The starting design was a 77-residue helical minibinder, modelled with its first and fourth helices lying against a nucleotidyltransferase domain-containing protein from Planctomycetota. All structures and binding outcomes here were computed, not measured.

Target sequence: MDKNAVLEILSRFRKALESKDIRIAKMILFGSYATGTYKEGSDIDVVVISEDFSGKDYWERIDILSDAIYKVFEPIEAVAMTLEEWEKKESSVVDYVKDGEVIYG

Starting binder sequence: MDRKEKYLKWLKRKFSELLDNEEFIKRLKKYTGGDSDSFIKIIRKMVNDDDGDDDETIKILYQLLQFLRYILFVAAE

This is the structural model for those sequences.
Amino acid sequence: MDKNAVLEILSRFRKALESKDIRIAKMILFGSYATGTYKEGSDIDVVVISEDFSGKDYWERIDILSDAIYKVFEPIEAVAMTLEEWEKKESSVVDYVKDGEVIYG
Amino acid sequence: MDRKEKYLKWLKRKFSELLDNEEFIKRLKKYTGGDSDSFIKIIRKMVNDDDGDDDETIKILYQLLQFLRYILFVAAE
Repeated sequence: MDKNAVLEILSRFRKALESKDIRIAKMILFGSYATGTYKEGSDIDVVVISEDFSGKDYWERIDILSDAIYKVFEPIEAVAMTLEEWEKKESSVVDYVKDGEVIYG
Repeated sequence: MDRKEKYLKWLKRKFSELLDNEEFIKRLKKYTGGDSDSFIKIIRKMVNDDDGDDDETIKILYQLLQFLRYILFVAAE
């Protein structure tokens, strides 16, 4: 699957999230598709940044993400963050995404 | 193979990769008090259950996968 196909998939994923009232501030592609090391069966790794995740715990965020991923049926591994969490770089996931590519926002 | 079936195959592969990850197993032993084999058996049964591919089962499998990844990558203690 090439990068243009990944961007199309992530556009569908973004629209699915917006239909659940998650206003997307930024989406950051990371992992093998960002570094060019992808191969057949590779995950699509993405950070979703929205203020609408504020006040939601880990399980609430995963519930929102899983509903949106189900509408797309693609191998998306998504991480939800607020802008504050992203700017503070408070999780180990942020270390993986420092070389990521902003694909929306 | 339809898109739903390909997605389920991808999910099952992700679980297999995680259960073969030595750091994950190390952390799982910490959470389970040293006997991770029983927990791994339960996870494998849930993942390989042929009850069907209905919407709720697929969502639960994804959520379980993300919870297990959380143990490995986020809740380092």

On binder helix 1, Arg3, Lys4 and Tyr7 gathered around target Phe73, while Trp10 and Lys14 reached target Asp43 in another loop. Helix 4 ran along a target helix, from target Tyr70 past Ile69 and Ser66 to Trp59 and Tyr58. This design served as the first reference.

D55E gave a predicted gain and became the reference. Asp55, on helix 4, had both touched and hydrogen-bonded to target Tyr70. The longer glutamate stayed against the ring but gave up the bond, so that bond appeared dispensable, though the contacts did not explain the improvement.

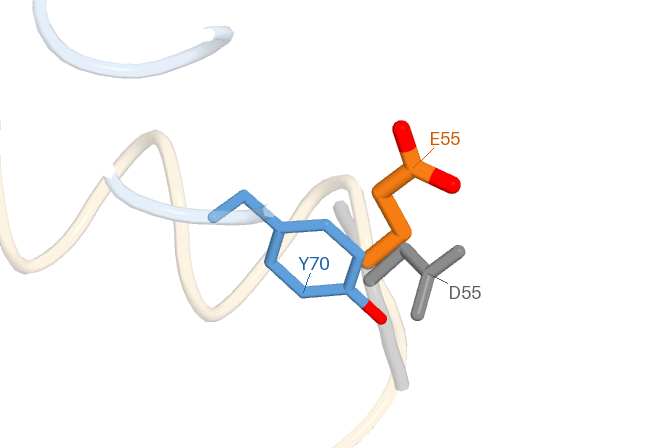
D55E beside target Tyr70, with the old side chain in gray, the new one in orange and the target in blue. Dashes in these pictures mark polar contacts in a single prediction; a bond that most other predictions lack is treated as absent in the text.

R3K/Y62H/F67M/F73S produced a large predicted loss and was dropped. In the reference, binder Arg3 lay against target Phe73, binder Tyr62 against target Ser66 and Ile69, binder Phe67 against target Trp59, and binder Phe73 against target Tyr96. The variant could not be placed reliably on the target. Replacing three large aromatics on helix 4 may have removed too much packing surface, but no single mutation could be blamed.

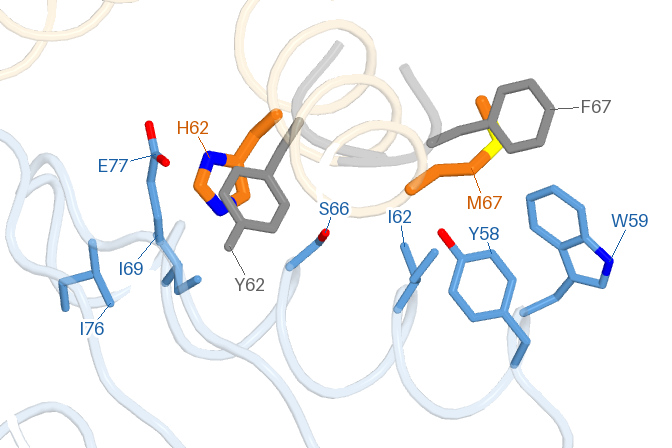
Y62H and F67M among target residues including Trp59, Ser66 and Ile69.

K4E came out as a predicted loss and was not kept. Glutamate met target Phe73 as lysine had. Farther away, binder Tyr62 lost a hydrogen bond to the backbone of target Ala78 and binder Lys14 stopped packing against target Asp43, while binder Arg69 gained a salt bridge to target Asp45. These mixed shifts offered no clear cause.

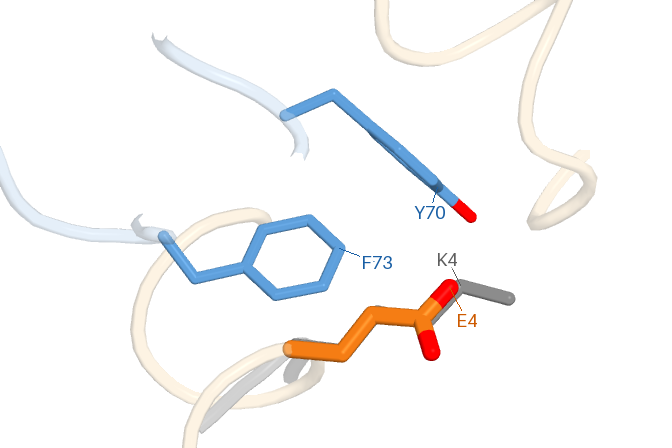
K4E with target Tyr70 and Phe73.

R3A left the prediction about level, and the reference stood. Alanine still touched target Phe73 and removed a positive charge from beside target Arg12. Either that repulsion mattered little, or relieving it only made up for the shorter side chain.

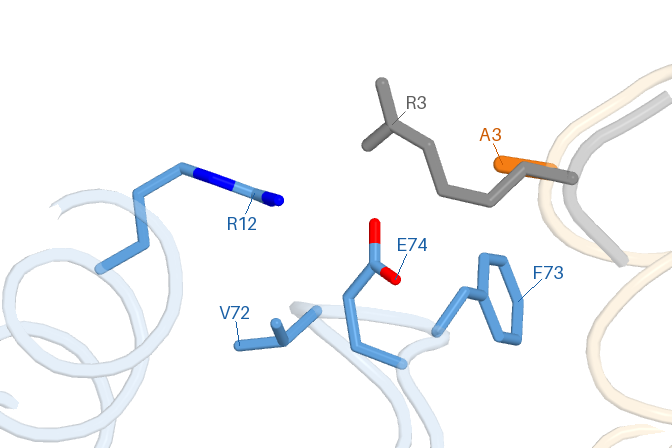
R3A with target Arg12, Val72, Phe73 and Glu74.

Y62I/Y70D/F73R brought a predicted gain and was carried forward. Binder Ile62 gave up tyrosine's hydrogen bonds to the target backbone, but kept target Ser66 and Ile69 and added target Tyr70, suggesting that a branched hydrophobe suited this helix face. Binder Asp70 stayed against target Tyr58 and added a hydrogen bond to it. Binder Arg73 traded the ring's packing against target Tyr96 for glancing contacts, including target Phe30 and Asp45. Contacts around binder Trp10 also rearranged, and the credit could not be divided among the three mutations.

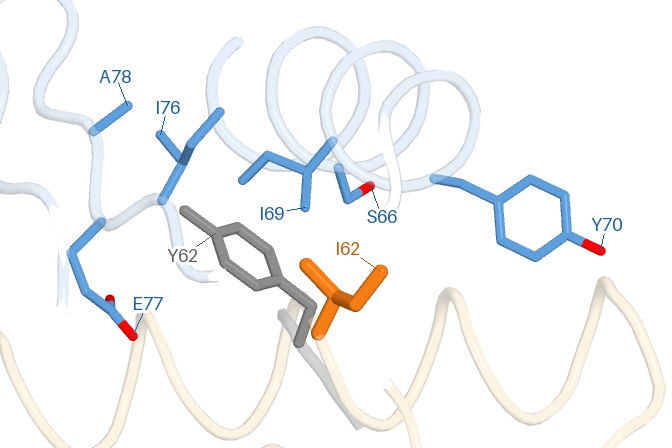
Y62I among target residues including Ser66, Ile69 and Tyr70.

With R27K/L65M came a predicted gain, and the pair entered the reference. Position 27, on helix 2, made no lasting target contact with either side chain, and binder Met65 only grazed target Glu77, as leucine had. Binder Gln63 and Gln66 each lost some packing, so the contacts left this gain unexplained.

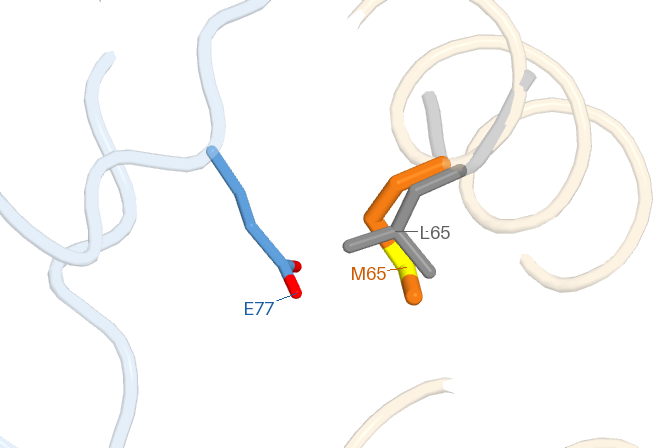
L65M beside target Glu77.

K4L/K59R/M65A/V74Y registered a predicted loss and was set aside. Leu4 kept the contact with target Phe73, Arg59 kept the salt bridge to target Asp67, and Ala65 no longer reached target Glu77. Binder Tyr74 settled against target Val79, Val93 and Tyr96, which valine had not engaged. Whatever that added surface was worth, it did not carry the combination.

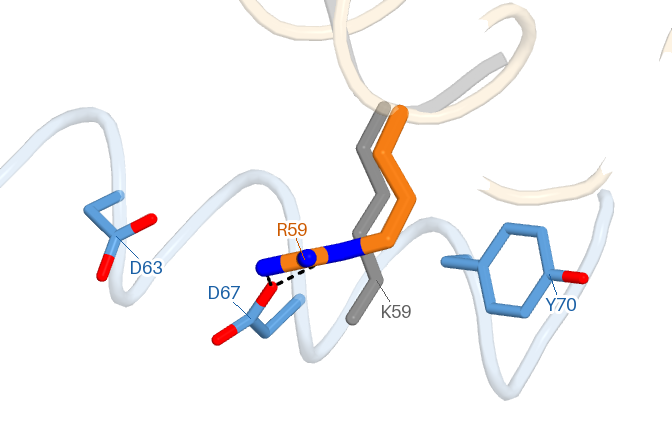
K59R with target Asp63, Asp67 and Tyr70.

L18Y/K30R/G52P/Q66L yielded a predicted gain and became the reference. Positions 18, 30 and 52 had no persistent target contact before or after. At binder position 66, glutamine had hydrogen-bonded to the backbone of target Ala78. Leucine instead nestled against target Ile62, Leu65 and Ile69 while still touching target Glu77, and binder Lys14 picked up a salt bridge to that glutamate. Covering the aliphatic patch was the likeliest reason for the gain, although the other mutations could have acted through the binder's fold.

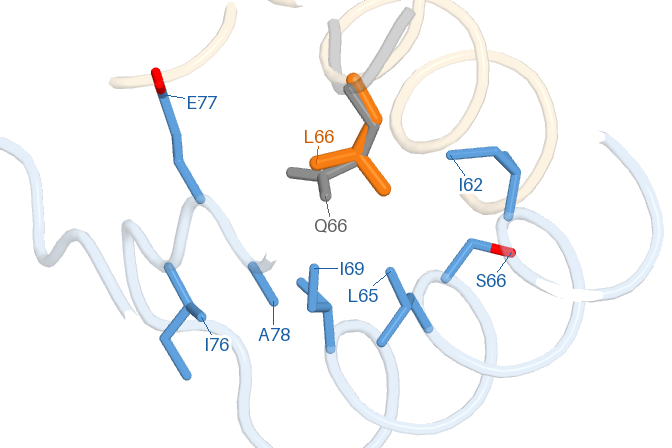
Q66L among target residues including Ile62, Leu65, Ile69 and Glu77.

For K4E/I43V/M65R/F67Y the outcome was a large predicted loss, leaving the reference in place. Glu4 still met target Phe73, Tyr67 still met target Tyr58 and Trp59, and binder position 43 remained out of contact. Where Met65 had rested on target Glu77, Arg65 formed salt bridges with target Asp43 and Glu77, and binder Lys14 lost its own bridge to Glu77. The two cations may have competed for the same acids, though the arginine was never tested alone.

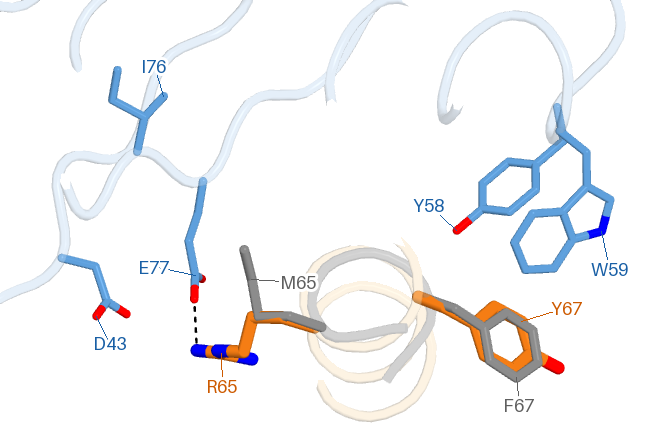
F67Y and M65R with target residues including Asp43, Tyr58, Trp59 and Glu77.

R3K/K4M/K59R/F67L led to a predicted loss and was discarded. Lys3 lacked arginine's salt bridge to target Glu74 yet remained near the like charge of target Arg12. Met4, Arg59 and Leu67 kept their predecessors' partners, while binder Tyr7 came away from target Ile69. A poorer seating of helix 1 was one plausible reading.

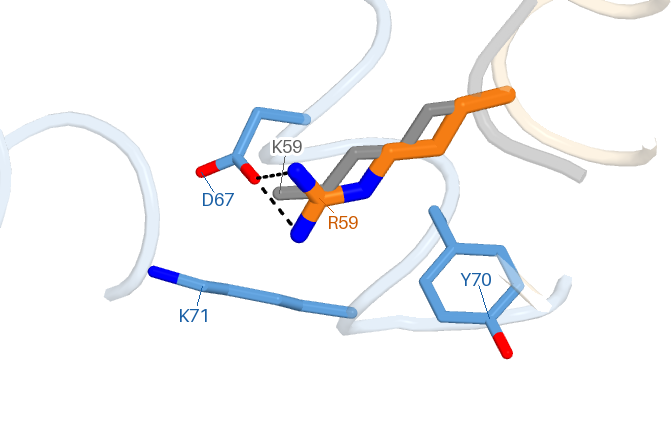
K59R with target Asp67, Tyr70 and Lys71.

I71V/V74S made no appreciable difference to the prediction and was not adopted. Neither position, one in helix 4 and one in the loop after it, held a stable target contact before or after, which fitted their tolerance of smaller side chains.

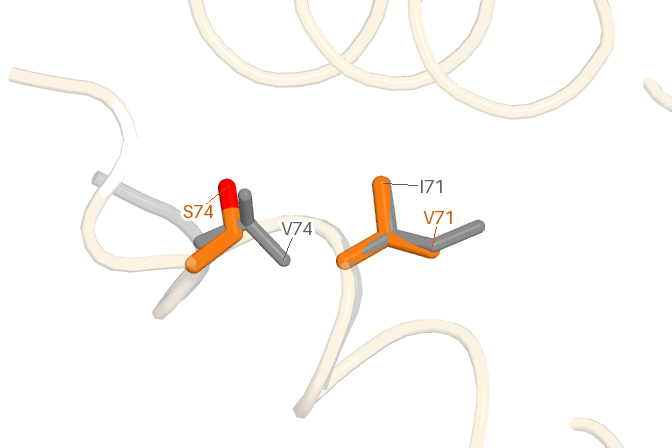
I71V and V74S, with no target residue near enough to draw.

Q63K was predicted to be neutral, so glutamine stayed. Binder Gln63 had hydrogen-bonded to target Asp63 and Ser66. Lysine formed a salt bridge with the aspartate and stayed against target Ile62 but let go of the serine, apparently an even exchange.

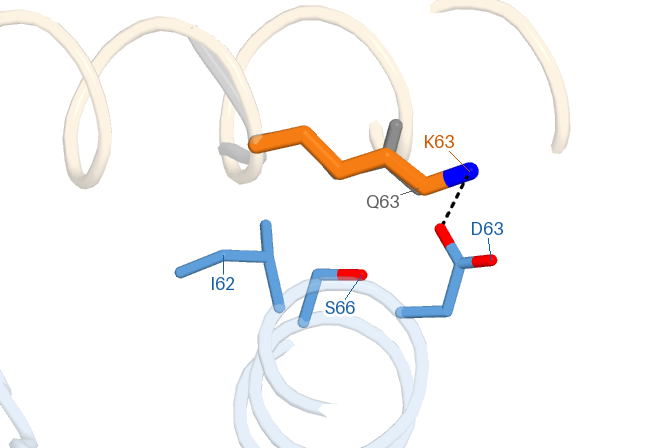
Q63K with target Ile62, Asp63 and Ser66.

K4L on its own gave a predicted loss and was dropped. Leucine touched target Phe73 just as lysine had. Helix 1 picked up contacts elsewhere, but binder Tyr7 and Leu66 both lost target Ile69. This suggested that a shift in pose had cost central hydrophobic packing.

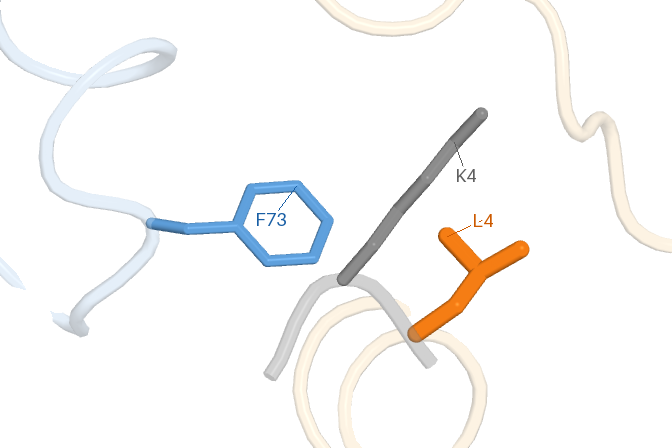
K4L beside target Phe73.

K4E, made this time on the current reference, left the prediction essentially unchanged and was not retained. The contact with target Phe73 persisted and no others changed. Since the same mutation had earlier been a loss, its effect seemed to depend on the surrounding design more than on a fixed need for positive charge.

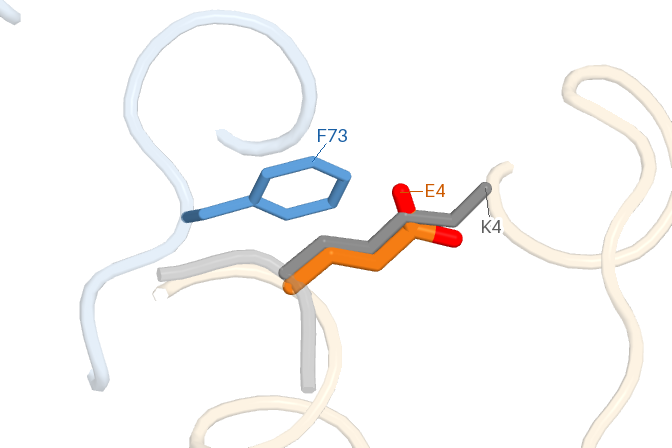
K4E beside target Phe73.

R3L/Y7W/E55Y resulted in a predicted loss, and the reference held. Leu3 could not form the salt bridge to target Glu74. Trp7 hydrogen-bonded to that residue's backbone but lacked tyrosine's contact with target Ile69. Tyr55 stayed on target Tyr70 and added a hydrogen bond to target Asp67, while binder Lys59 slipped off target Tyr70. The new polar contacts may not have repaid the lost packing and charge pairing.

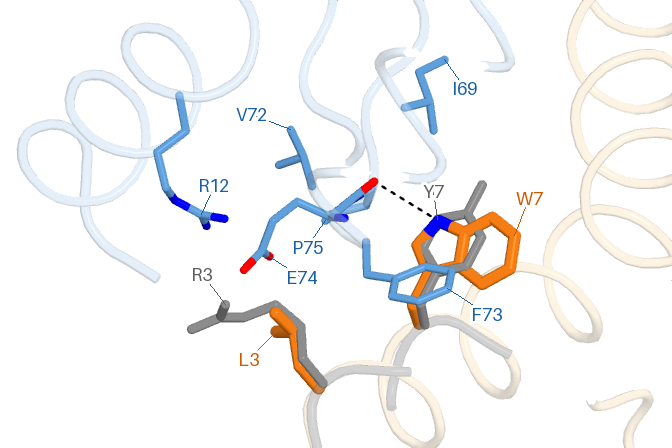
Y7W and R3L with target residues including Arg12, Ile69, Phe73 and Glu74.

I58E/I62V/F67R/R73K showed a large predicted loss and was rejected. Glu58 put a charge against target Tyr70, albeit with a hydrogen bond, and the shorter Val62 no longer reached that ring. Arg67 put another charge against target Tyr58 and Trp59. Lys73 touched target Tyr96 in place of arginine's partners, target Phe30 and Asp45, and binder Lys59 lost its salt bridge to target Asp67. Thinner nonpolar cover on the target's aromatics probably contributed, though the causes were not separable.

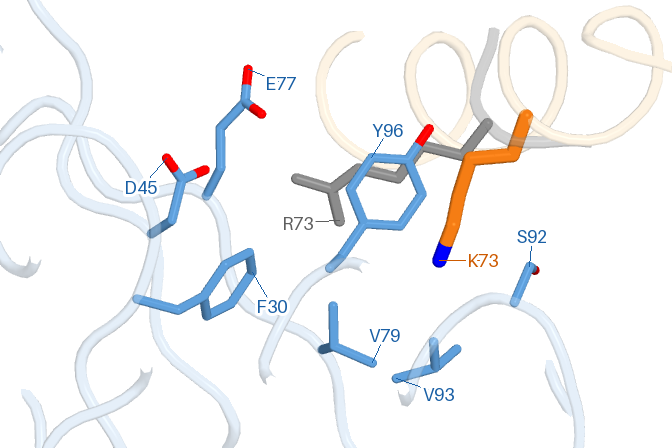
R73K among target residues including Phe30, Asp45 and Tyr96.

After K41Q the prediction was flat, and the reference was kept. This helix 3 position made no sustained contact with the target as either lysine or glutamine.

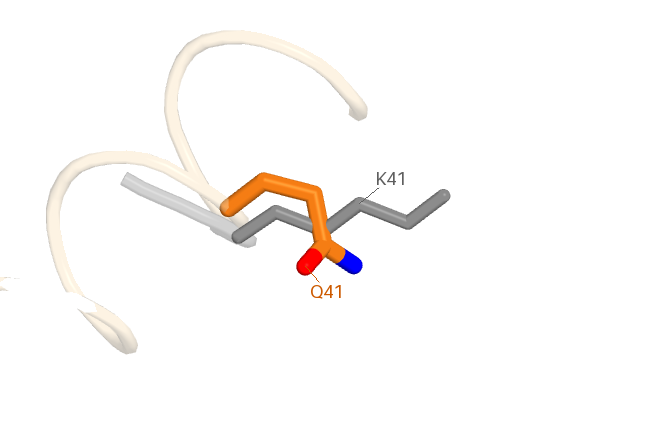
K41Q, with no target residue near enough to draw.

Y7E/Y18W/E55D/I58A gave a large predicted loss and was not carried forward. Glu7 kept target Phe73 but lost target Ile69 and Glu74, the latter an acid it would tend to repel. Ala58 offered target Tyr70 a smaller surface, Asp55 regained its hydrogen bond to that ring, and Trp18 stayed out of contact. Binder Arg73 also lost its salt bridge to target Asp45. Removing nonpolar bulk at positions 7 and 58 seemed the most likely cause.

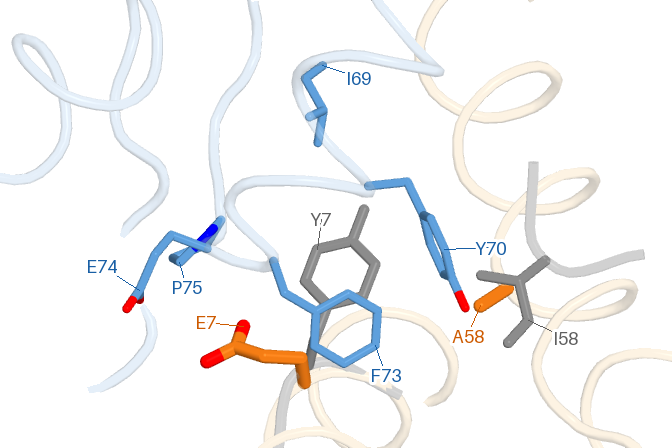
Y7E and I58A with target residues including Ile69, Tyr70, Phe73 and Glu74.

The best design overall was the reference established by L18Y/K30R/G52P/Q66L. It carried L18Y/R27K/K30R/G52P/D55E/Y62I/L65M/Q66L/Y70D/F73R relative to the start, amounting to a large predicted gain with a confidently modelled interface.

Final binder sequence: MDRKEKYLKWLKRKFSEYLDNEEFIKKLKRYTGGDSDSFIKIIRKMVNDDDPDDEETIKILIQLMLFLRDILRVAAE

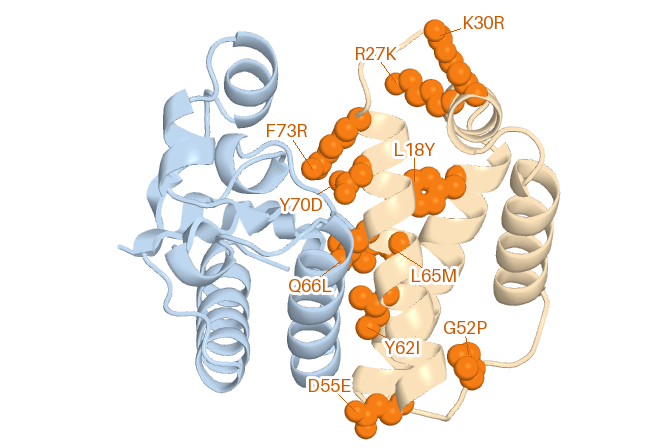
The final complex, with the target in pale blue, the binder in pale orange and the side chains that differ from the start as orange spheres.

For this target, the predictions favored a nonpolar stripe along binder helix 4: Ile58 and Ile62 against target Tyr70, Leu66 on the patch formed by target Ile62, Leu65 and Ile69, and Phe67 against target Tyr58 and Trp59. On helix 1 they favored Tyr7 spanning target Ile69 and Phe73, alongside Trp10 on target Pro75. Around that core, the preferred design paired binder Arg3, Lys14, Lys59 and Arg73 with target acids, set binder Glu55 on target Tyr70, and hydrogen-bonded binder Asp70 to target Tyr58. Most of these preferences came from grouped mutations, and Trp10 and Lys14 were never varied.

The predictions tolerated alanine at binder position 3, lysine at 63 and modest changes away from the interface. They disfavored leucine at 4, and combinations that put charged or much smaller side chains at 7, 58 or 67, or arginine at 65. Above all, they favored keeping target Ile69 and Tyr70 well covered, since extra hydrogen bonds or salt bridges did not rescue variants that gave up that packing.